# Side-chain substitutions in a minibinder against a Paenibacillaceae sigma factor

A helical protein surface that mixes oily side chains with charged ones poses a chemical problem: a partner must cover the nonpolar patches without stranding a charge away from water. The target here, an RNA polymerase sigma factor from Paenibacillaceae, offered such a surface to a 67-residue minibinder. All structures and binding effects below were predicted by computation, and none is an experimental finding.

Target sequence: MEEIIKRCKQGDMEGFGLLFKNYSRTIHQTSYLITRNNSLADDITQETIVHLFSNIQQYKDQYPFENWLFRVTVNVTKNALRKQNGVLGWKRTASLLFEKEIDNNTPEEILQQKEIKTEMLDQITLLLPYKIRIVIVLKYFNGLSQEEIANVLNVPVGTVKWRIHQALLKLRSKMNQERCFRKAAVTHE

Starting binder: MTEKELKKLKKAYKKFKKILLEDAENGEISKETLKVWLAYLAWAGAMGSEKLVEDLKEMYEEVKNSQ

The two are predicted to dock like this:
């Protein structure tokens, strides 16, 4: 990996091609889990690769390349989500009706979860504001520590901890609203 | 994801799913509650995260025991 990055910094396109081959799937899966939108994740992947190529000289060898890659991915994803929330979001929804899935080797497909519809997973995504979703995806999908996430997002570690806590509270609150366990008999009056 | 990591994820996923289905069959949780937790479990599966499966299972057991 380190040698491939050196070749990319020297302008060697074969090194960049190998880097793309190694990471394009990770970028796509990360952005898809944040957005739950295949067409947007395709766009984010393409734009992220352009940013990585254009800015490879800014990567400092002292830090893991993957953390810099995730920083670029998250920034592109945030910009795409801001743009999606505008008026143009309606027109993109119409075009998505005809998109075909590019890669079906997700953990979801490997587990063959036919009982759970995509719509239910989208509803879970909507429970979490996108800044919180990003932290959860970086933590659980990308496997980053809280300190690594703080570095990737350029926020204090306390902010990362708070966002994780808020995510868990929102999921827990959904459960408490439903009154989902046997009632204890109440003897006080 | 490695074959080893996938095997661990499948084991944790099936274990929690079994708990949820048994609790619903025994009347300890409603059908609507089962749907919510199966969706949370599916979300953890989409993440490919054994850790998220275990964290959700811990949360489920904490809420269950608080009743």
């Amino acid at each position: 990996m380190e040698e491939i990055i050196k070749r990319c910094k020297q302008g060697d396109m074969e090194g960049f091609g190998l880097l793309f081959k190694n990471y394009s799937r990770t970028i796509h899966q990360t952005s898809y889990l944040i957005t739950r939108n295949n067409s947007l994740a395709d766009d984010i992947t393409q734009e992220t690769i352009v940013h990585l190529f254009s800015n490879i000289q800014q990567y400092k060898d002292q830090y893991p390349f993957e953390n810099w890659l995730f920083r670029v991915t998250v920034n592109v994803t945030k910009n795409a989500l801001r743009k999606q929330n505008g008026v143009l979001g309606w027109k993109r929804t119409a075009s998505l009706l005809f998109e075909k899935e590019i890669d079906n080797n997700t953990p979801e497909e490997i587990l063959q979860q036919k009982e759970i519809k995509t719509e239910m997973l989208d509803q879970i995504t909507l429970l979490l504001p996108y800044k919180i979703r990003i932290v959860i995806v970086l933590k659980y999908f990308n496997g980053l520590s809280q300190e690594e996430i703080a570095n990737v997002l350029n926020v204090p570690v306390g902010t990362v901890k708070w966002r994780i806590h808020q995510a868990l509270l929102k999921l827990r609150s959904k459960m408490n609203q439903e009154r989902c366990f046997r009632k204890a008999a109440v003897t006080h009056e | 994801m490695t074959e080893k990591e996938l095997k661990k994820l499948k084991k944790a996923y099936k274990k929690f799913k079994k708990i949820l289905l048994e609790d619903a069959e025994n009347g300890e949780i409603s059908k609507e509650t089962l749907k919510v937790w199966l969706a949370y479990l599916a979300w953890a599966g989409a993440m490919g995260s054994e850790k998220l499966v275990e964290d959700l299972k811990e949360m489920y057991e904490e809420v269950k025991n608080s009743q």

Each trial made substitutions in the parent sequence, the best binder up to that point, and was compared with it.

## Isoleucine in place of Glu28, methionine in place of Lys35

Binder loop residue Glu28 grazed target Cys180, Phe181 and Arg182, while Lys35 in helix 2 rested on target Met120. Predicted binding was weaker, and the pair was dropped. The variant had no reliable placement on the target, leaving the cause unclear.

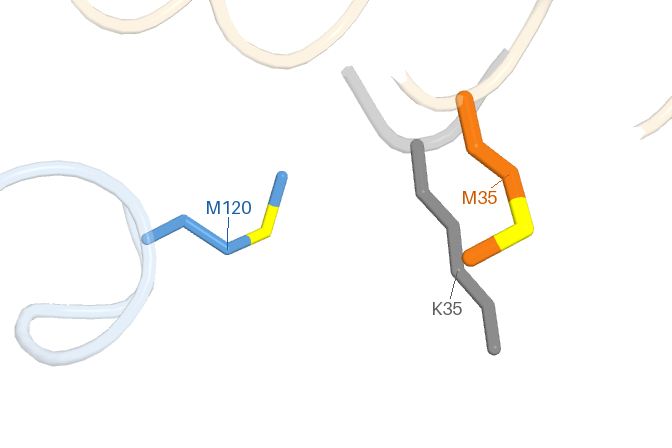
Methionine in place of Lys35 near target Met120, with the old side chain gray, the new one orange and target residues blue. In every panel, a dashed line is a polar contact in that particular model; a bond that most other predictions lack is treated as absent in the text.

## Threonine in place of Trp43, isoleucine in place of Leu52

Trp43 in binder helix 2 lay against target Ile124, Leu128, Ile136 and Leu171, and Leu52 in helix 3 met target Tyr140. Predicted binding became much weaker, so the parent sequence stayed. No dependable pose emerged; threonine may be too small to cover that nonpolar patch.

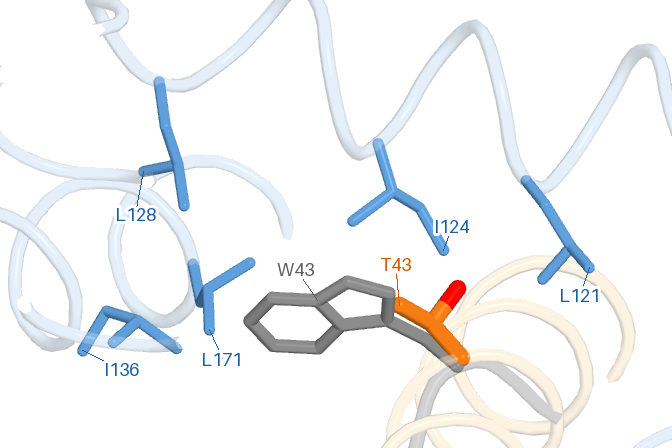
Threonine in place of Trp43, overlaid on the earlier pose, with target Ile124, Leu128, Ile136 and Leu171.

## Threonine in place of Ser49, phenylalanine in place of Leu56

Binder loop residue Ser49 touched target Tyr140 and hydrogen-bonded to its backbone; Leu56 in helix 3 brushed target Leu171. The variant was set aside with much weaker predicted binding. Its pose was uncertain, though either larger side chain could have crowded its neighbors.

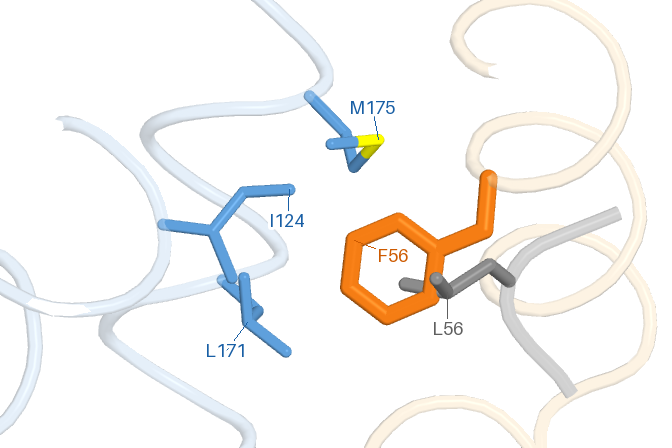
Phenylalanine in place of Leu56, with target Ile124, Leu171 and Met175.

## Alanine in place of Ser49, glutamate in place of Tyr60

Binder Ser49 again started beside target Tyr140, and Tyr60 in helix 3 leaned on target Phe181. Predicted binding was much weaker, and neither substitution was kept. No convincing complex was modelled. Losing a hydroxyl or an aromatic contact might have mattered, although threonine's hydroxyl had not sufficed in the previous pair.

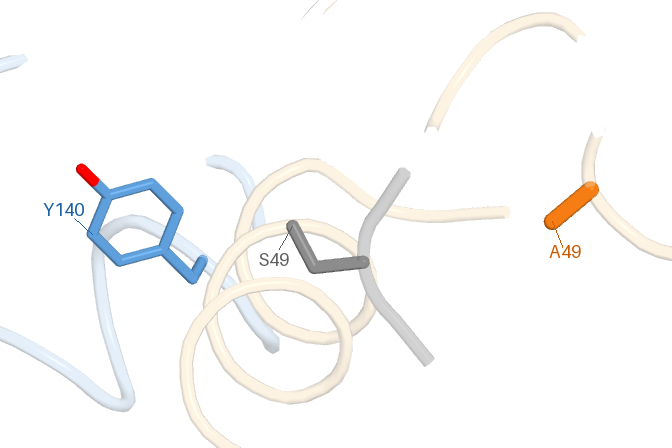
Alanine in place of Ser49, overlaid on the earlier pose, with target Tyr140.

## Lysine in place of Trp37, arginine in place of Glu62

Trp37 in binder helix 2 covered target Met175, and Glu62 in helix 3 formed a salt bridge with target Arg172. Much weaker predicted binding ruled out this pair. The pose was unresolved, but the substitutions removed a broad ring and probably set like charges face to face.

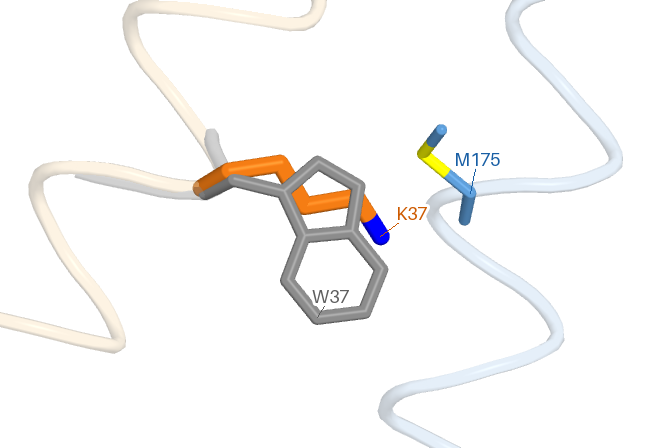
Lysine in place of Trp37, overlaid on the earlier pose, with target Met175.

## Leucine in place of Tyr40, lysine in place of Ala46

In binder helix 2, Tyr40 contacted target Ile124, Leu171 and Lys174 and hydrogen-bonded to the Leu171 backbone. Ala46 just reached target Leu33. Predicted binding was weaker, leaving the parent sequence unchanged. No trustworthy pose resulted; leucine's lack of a hydroxyl is one possible cause.

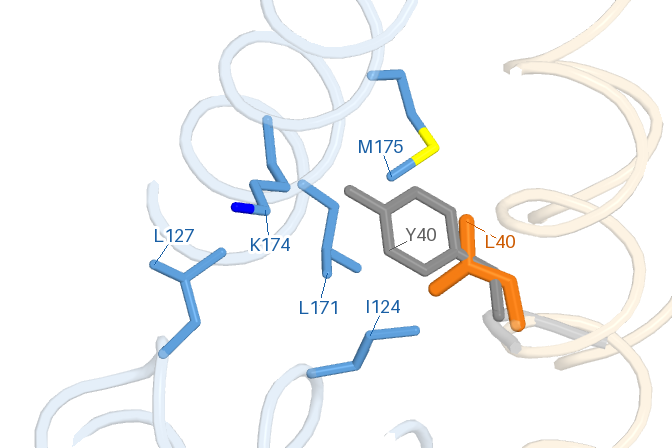
Leucine in place of Tyr40, with target Ile124, Leu171, Lys174 and Met175.

## Leucine in place of Ser30, isoleucine in place of Leu52

Binder loop residue Ser30 skimmed target Cys180, while Leu52 sat against target Tyr140. Predicted binding was much weaker, and the variant was discarded. It could not be placed reliably. Both pairs containing Ile52 had fared poorly, perhaps because branching near the backbone fits badly there.

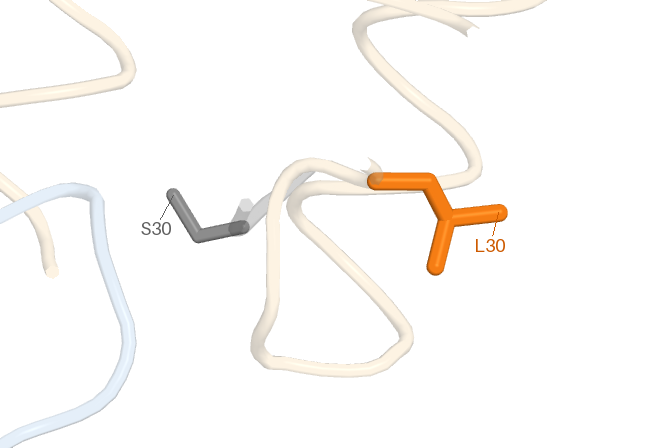
Leucine in place of Ser30, overlaid on the earlier pose, with no target residue near enough to draw.

## Asparagine in place of Lys17, glutamate in place of Ala46

Lys17 in binder helix 1 had no lasting target contact, and Ala46 lay at the edge of target Leu33. Predicted binding was much stronger, and this became the parent sequence.

The binder shifted, with Glu46 resting on target Leu33 and forming a salt bridge with target Arg36. Asn17 stayed clear. The charge pair is the likeliest explanation, consistent with the earlier result for lysine here, although neither substitution was tested alone.

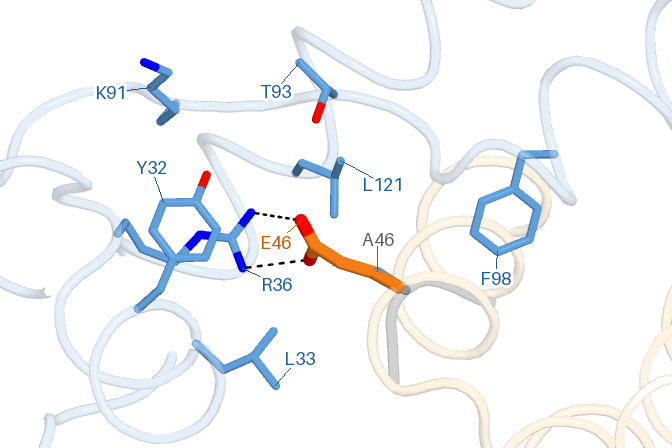
Glutamate in place of Ala46, with the old binder overlaid on the new pose, near target Leu33, Arg36 and Leu121.

## Leucine in place of Gly27, proline in place of Leu38

Binder loop residue Gly27 grazed target Ala184; Leu38 in helix 2 had no regular partner. The pair was rejected with much weaker predicted binding. Leu27 made no stable contact. Pro38 met target Phe98 and Met120, but the pose moved, and binder Tyr40 lost its hydrogen bond to target Leu171. Proline, lacking a backbone amide hydrogen, may have distorted the helix.

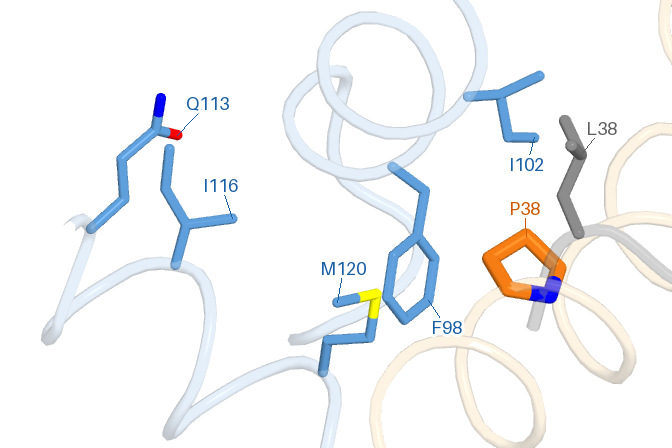
Proline in place of Leu38, with target Phe98, Ile116 and Met120.

## Lysine in place of Val36, leucine in place of Lys57

Val36 in binder helix 2 brushed target Glu178, and Lys57 in helix 3 had no persistent contact. Predicted binding was stronger, so both were carried forward.

In a shifted pose, Lys36 lay along target Met175 and formed a salt bridge with target Glu178, while binder Tyr40 also reached Met175. Leu57 remained off the interface. Lysine's nonpolar stem and charged tip plausibly suited this mixed patch.

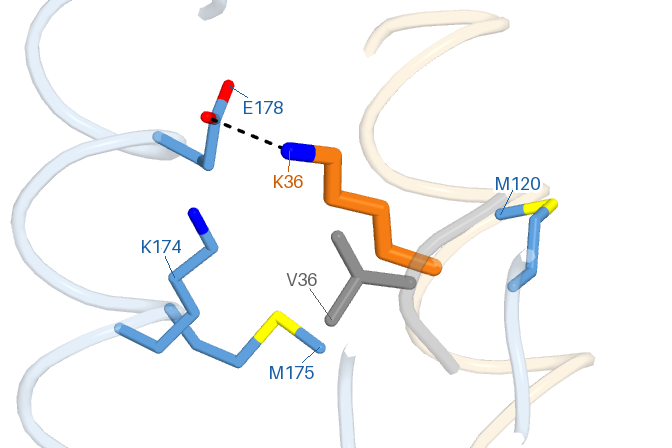
Lysine in place of Val36, with target Met175 and Glu178.

## Isoleucine in place of Trp43, glycine in place of Leu52

Binder Trp43 now contacted target Leu121, Thr125, Ile136 and Leu171, and Leu52 still met target Tyr140. Predicted binding was much weaker, and the parent sequence stood. No credible pose was found. Nonpolar character at 43 may be insufficient without bulk, but glycine also removed a side chain and could have loosened helix 3.

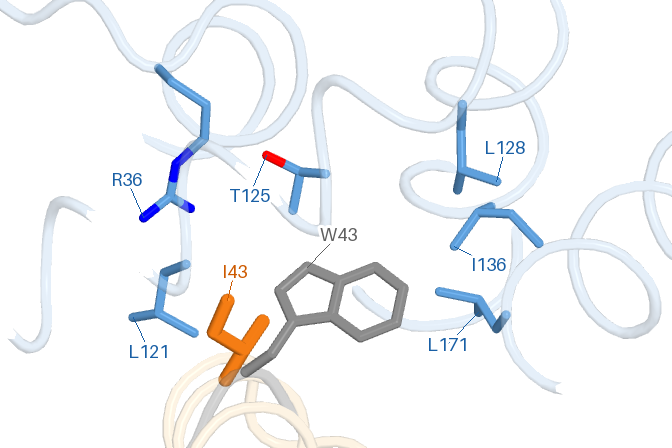
Isoleucine in place of Trp43, overlaid on the earlier pose, with target Leu121, Thr125, Ile136 and Leu171.

## Lysine in place of Glu58, glutamine in place of Met59

In binder helix 3, Glu58 had no steady partner, while Met59 touched target Leu168, Leu171 and Arg172. Predicted binding was about the same, and the pair was not adopted. Lys58 stayed uninvolved. Gln59 gave up Leu171 but hydrogen-bonded to Arg172, possibly an even trade.

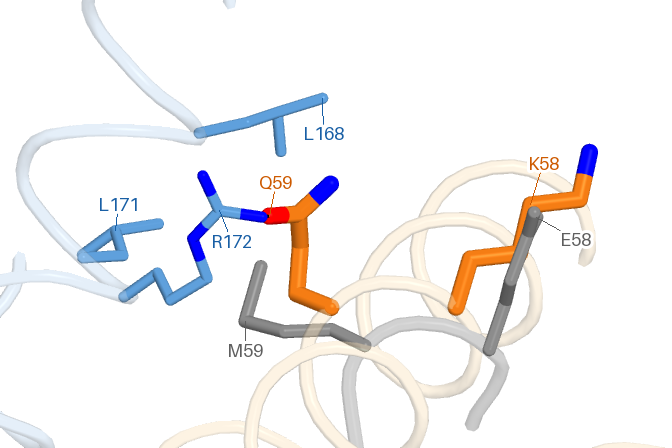
Lysine in place of Glu58 and glutamine in place of Met59, with target Leu168, Leu171 and Arg172.

## Phenylalanine in place of Ile29, glutamate in place of Ser30

In the binder loop, Ile29 no longer held a contact, and Ser30 rested on target Arg182. With predicted binding essentially unchanged, the parent sequence remained. Phe29 reached target Phe181, whereas Glu30 left Arg182 and only skimmed target Cys180. Gain and loss may have cancelled.

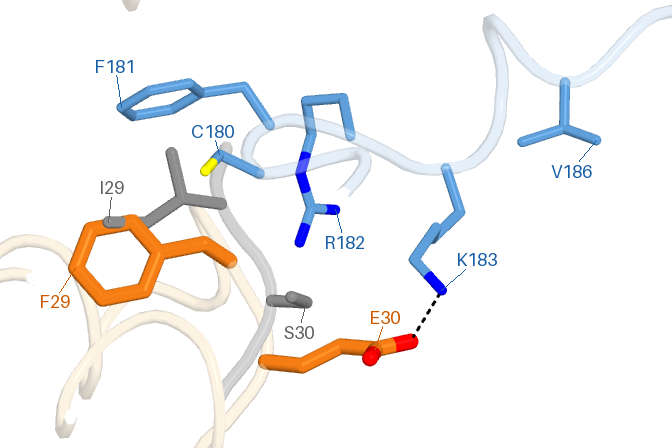
Phenylalanine in place of Ile29 and glutamate in place of Ser30, with target Cys180, Phe181 and Arg182.

## Lysine in place of Asn17, glutamine in place of Met59

Binder Asn17 lay off the interface, and Met59 still met target Leu168, Leu171 and Arg172. Stronger predicted binding made this the new parent sequence.

The restored Lys17 grazed target Gln113, and Gln59 again hydrogen-bonded to Arg172. As the pose shifted, binder Ser30 and Trp43 gained hydrogen bonds to target Glu178 and Thr125, respectively. Because Gln59 had brought no gain alongside Lys58, the benefit may depend on the combination.

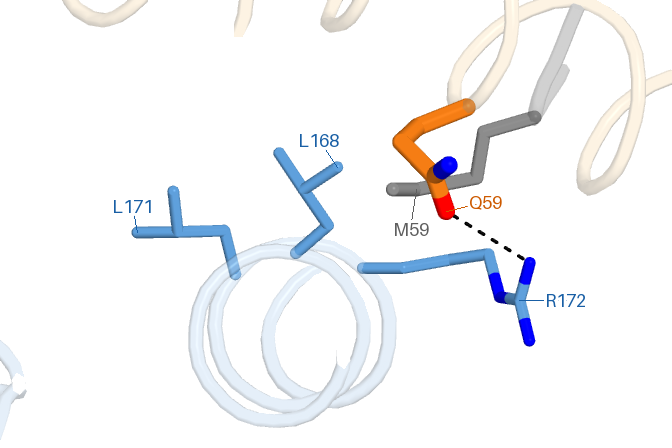
Glutamine in place of Met59, with target Leu168, Leu171 and Arg172.

## Arginine in place of both Glu32 and Lys35

In binder helix 2, Glu32 brushed target Glu101, and Lys35 lay on target Met120. Predicted binding hardly changed, so neither was retained. Arg32 touched target Ile102 and formed a salt bridge with target Glu178, while Arg35 kept Met120 and added Glu101. The contacts do not explain the lack of gain.

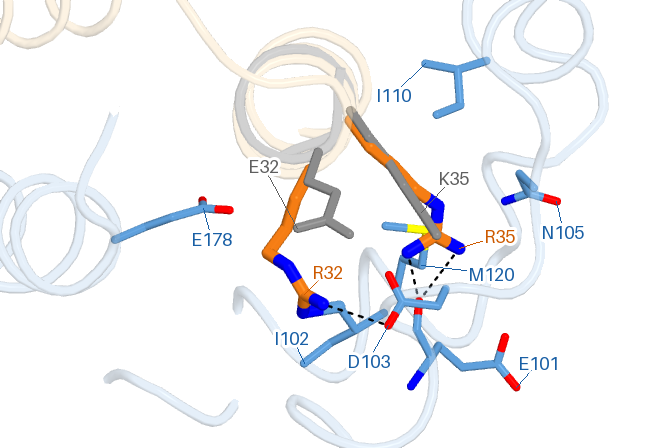
Arginine in place of Glu32 and Lys35, with target Glu101, Ile102, Met120 and Glu178.

## Arginine in place of Ala39, asparagine in place of Gln59

Ala39 in binder helix 2 lightly touched target Ile116, Met120, Leu121 and Ile124; Gln59 contacted target Leu168 and hydrogen-bonded to target Arg172. Predicted binding was much weaker, and the pair was abandoned.

Arg39 hydrogen-bonded to target Gln123, and Asn59 to Arg172 and the Leu168 backbone. However, the binder moved, and its Trp43 lost target Thr125 and Leu171. Arginine's bulk may have displaced helix 2.

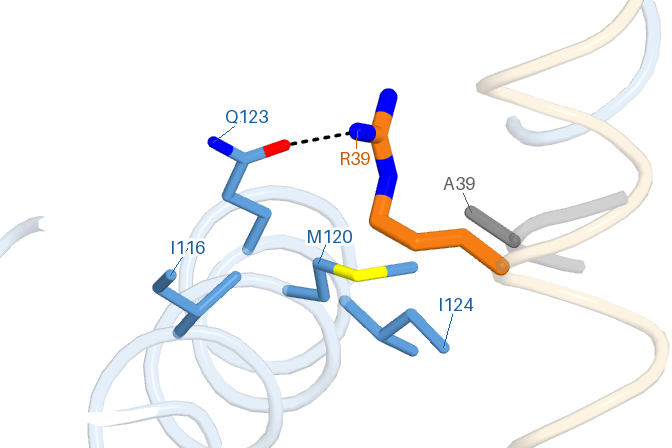
Arginine in place of Ala39, with target Ile116, Met120, Gln123 and Ile124.

## The resulting binder

The best design differed from the start by Lys36, Glu46, Leu57 and Gln59. Its predicted binding was much stronger, and its interface was modelled with confidence.

Final binder: MTEKELKKLKKAYKKFKKILLEDAENGEISKETLKKWLAYLAWAGEMGSEKLVEDLLEQYEEVKNSQ

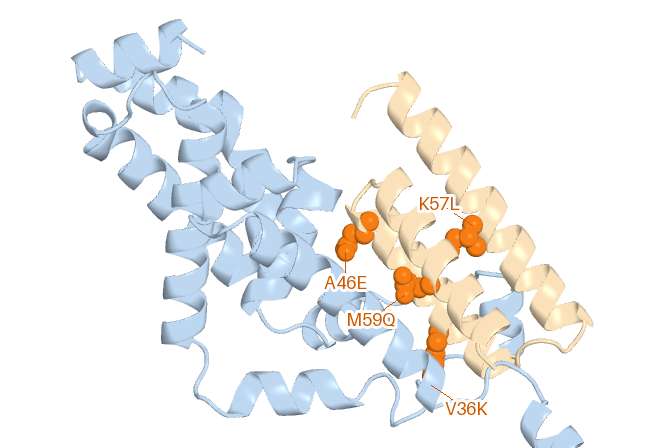
The final complex, with the target pale blue, the binder pale orange and side chains that differ from the start as orange spheres.

## What this target wants from a binder

Substitutions always came in pairs, so preferences at single positions remain inferences. The predictions favor large aromatics on binder helix 2: Trp43 against target Ile124, Ile136 and Leu171, Tyr40 hydrogen-bonded to the Leu171 backbone, and Trp37 on target Met175. Around target Tyr140, they favor keeping binder Ser49 and Leu52, with Asp55 supplying a hydrogen bond.

Beside this core, they favor an acid at binder position 46 facing target Arg36, and Glu62 with Gln59 facing target Arg172. A long lysine suited binder position 36, where it ended against target Phe98 and Met175, though its salt bridge did not persist.

The predictions argue against shrinking the aromatics, putting positive charge at binder positions 46 or 62, placing proline in helix 2, or crowding position 39. New contacts alone did not ensure stronger predicted binding, especially when those of Tyr40 or Trp43 were disrupted.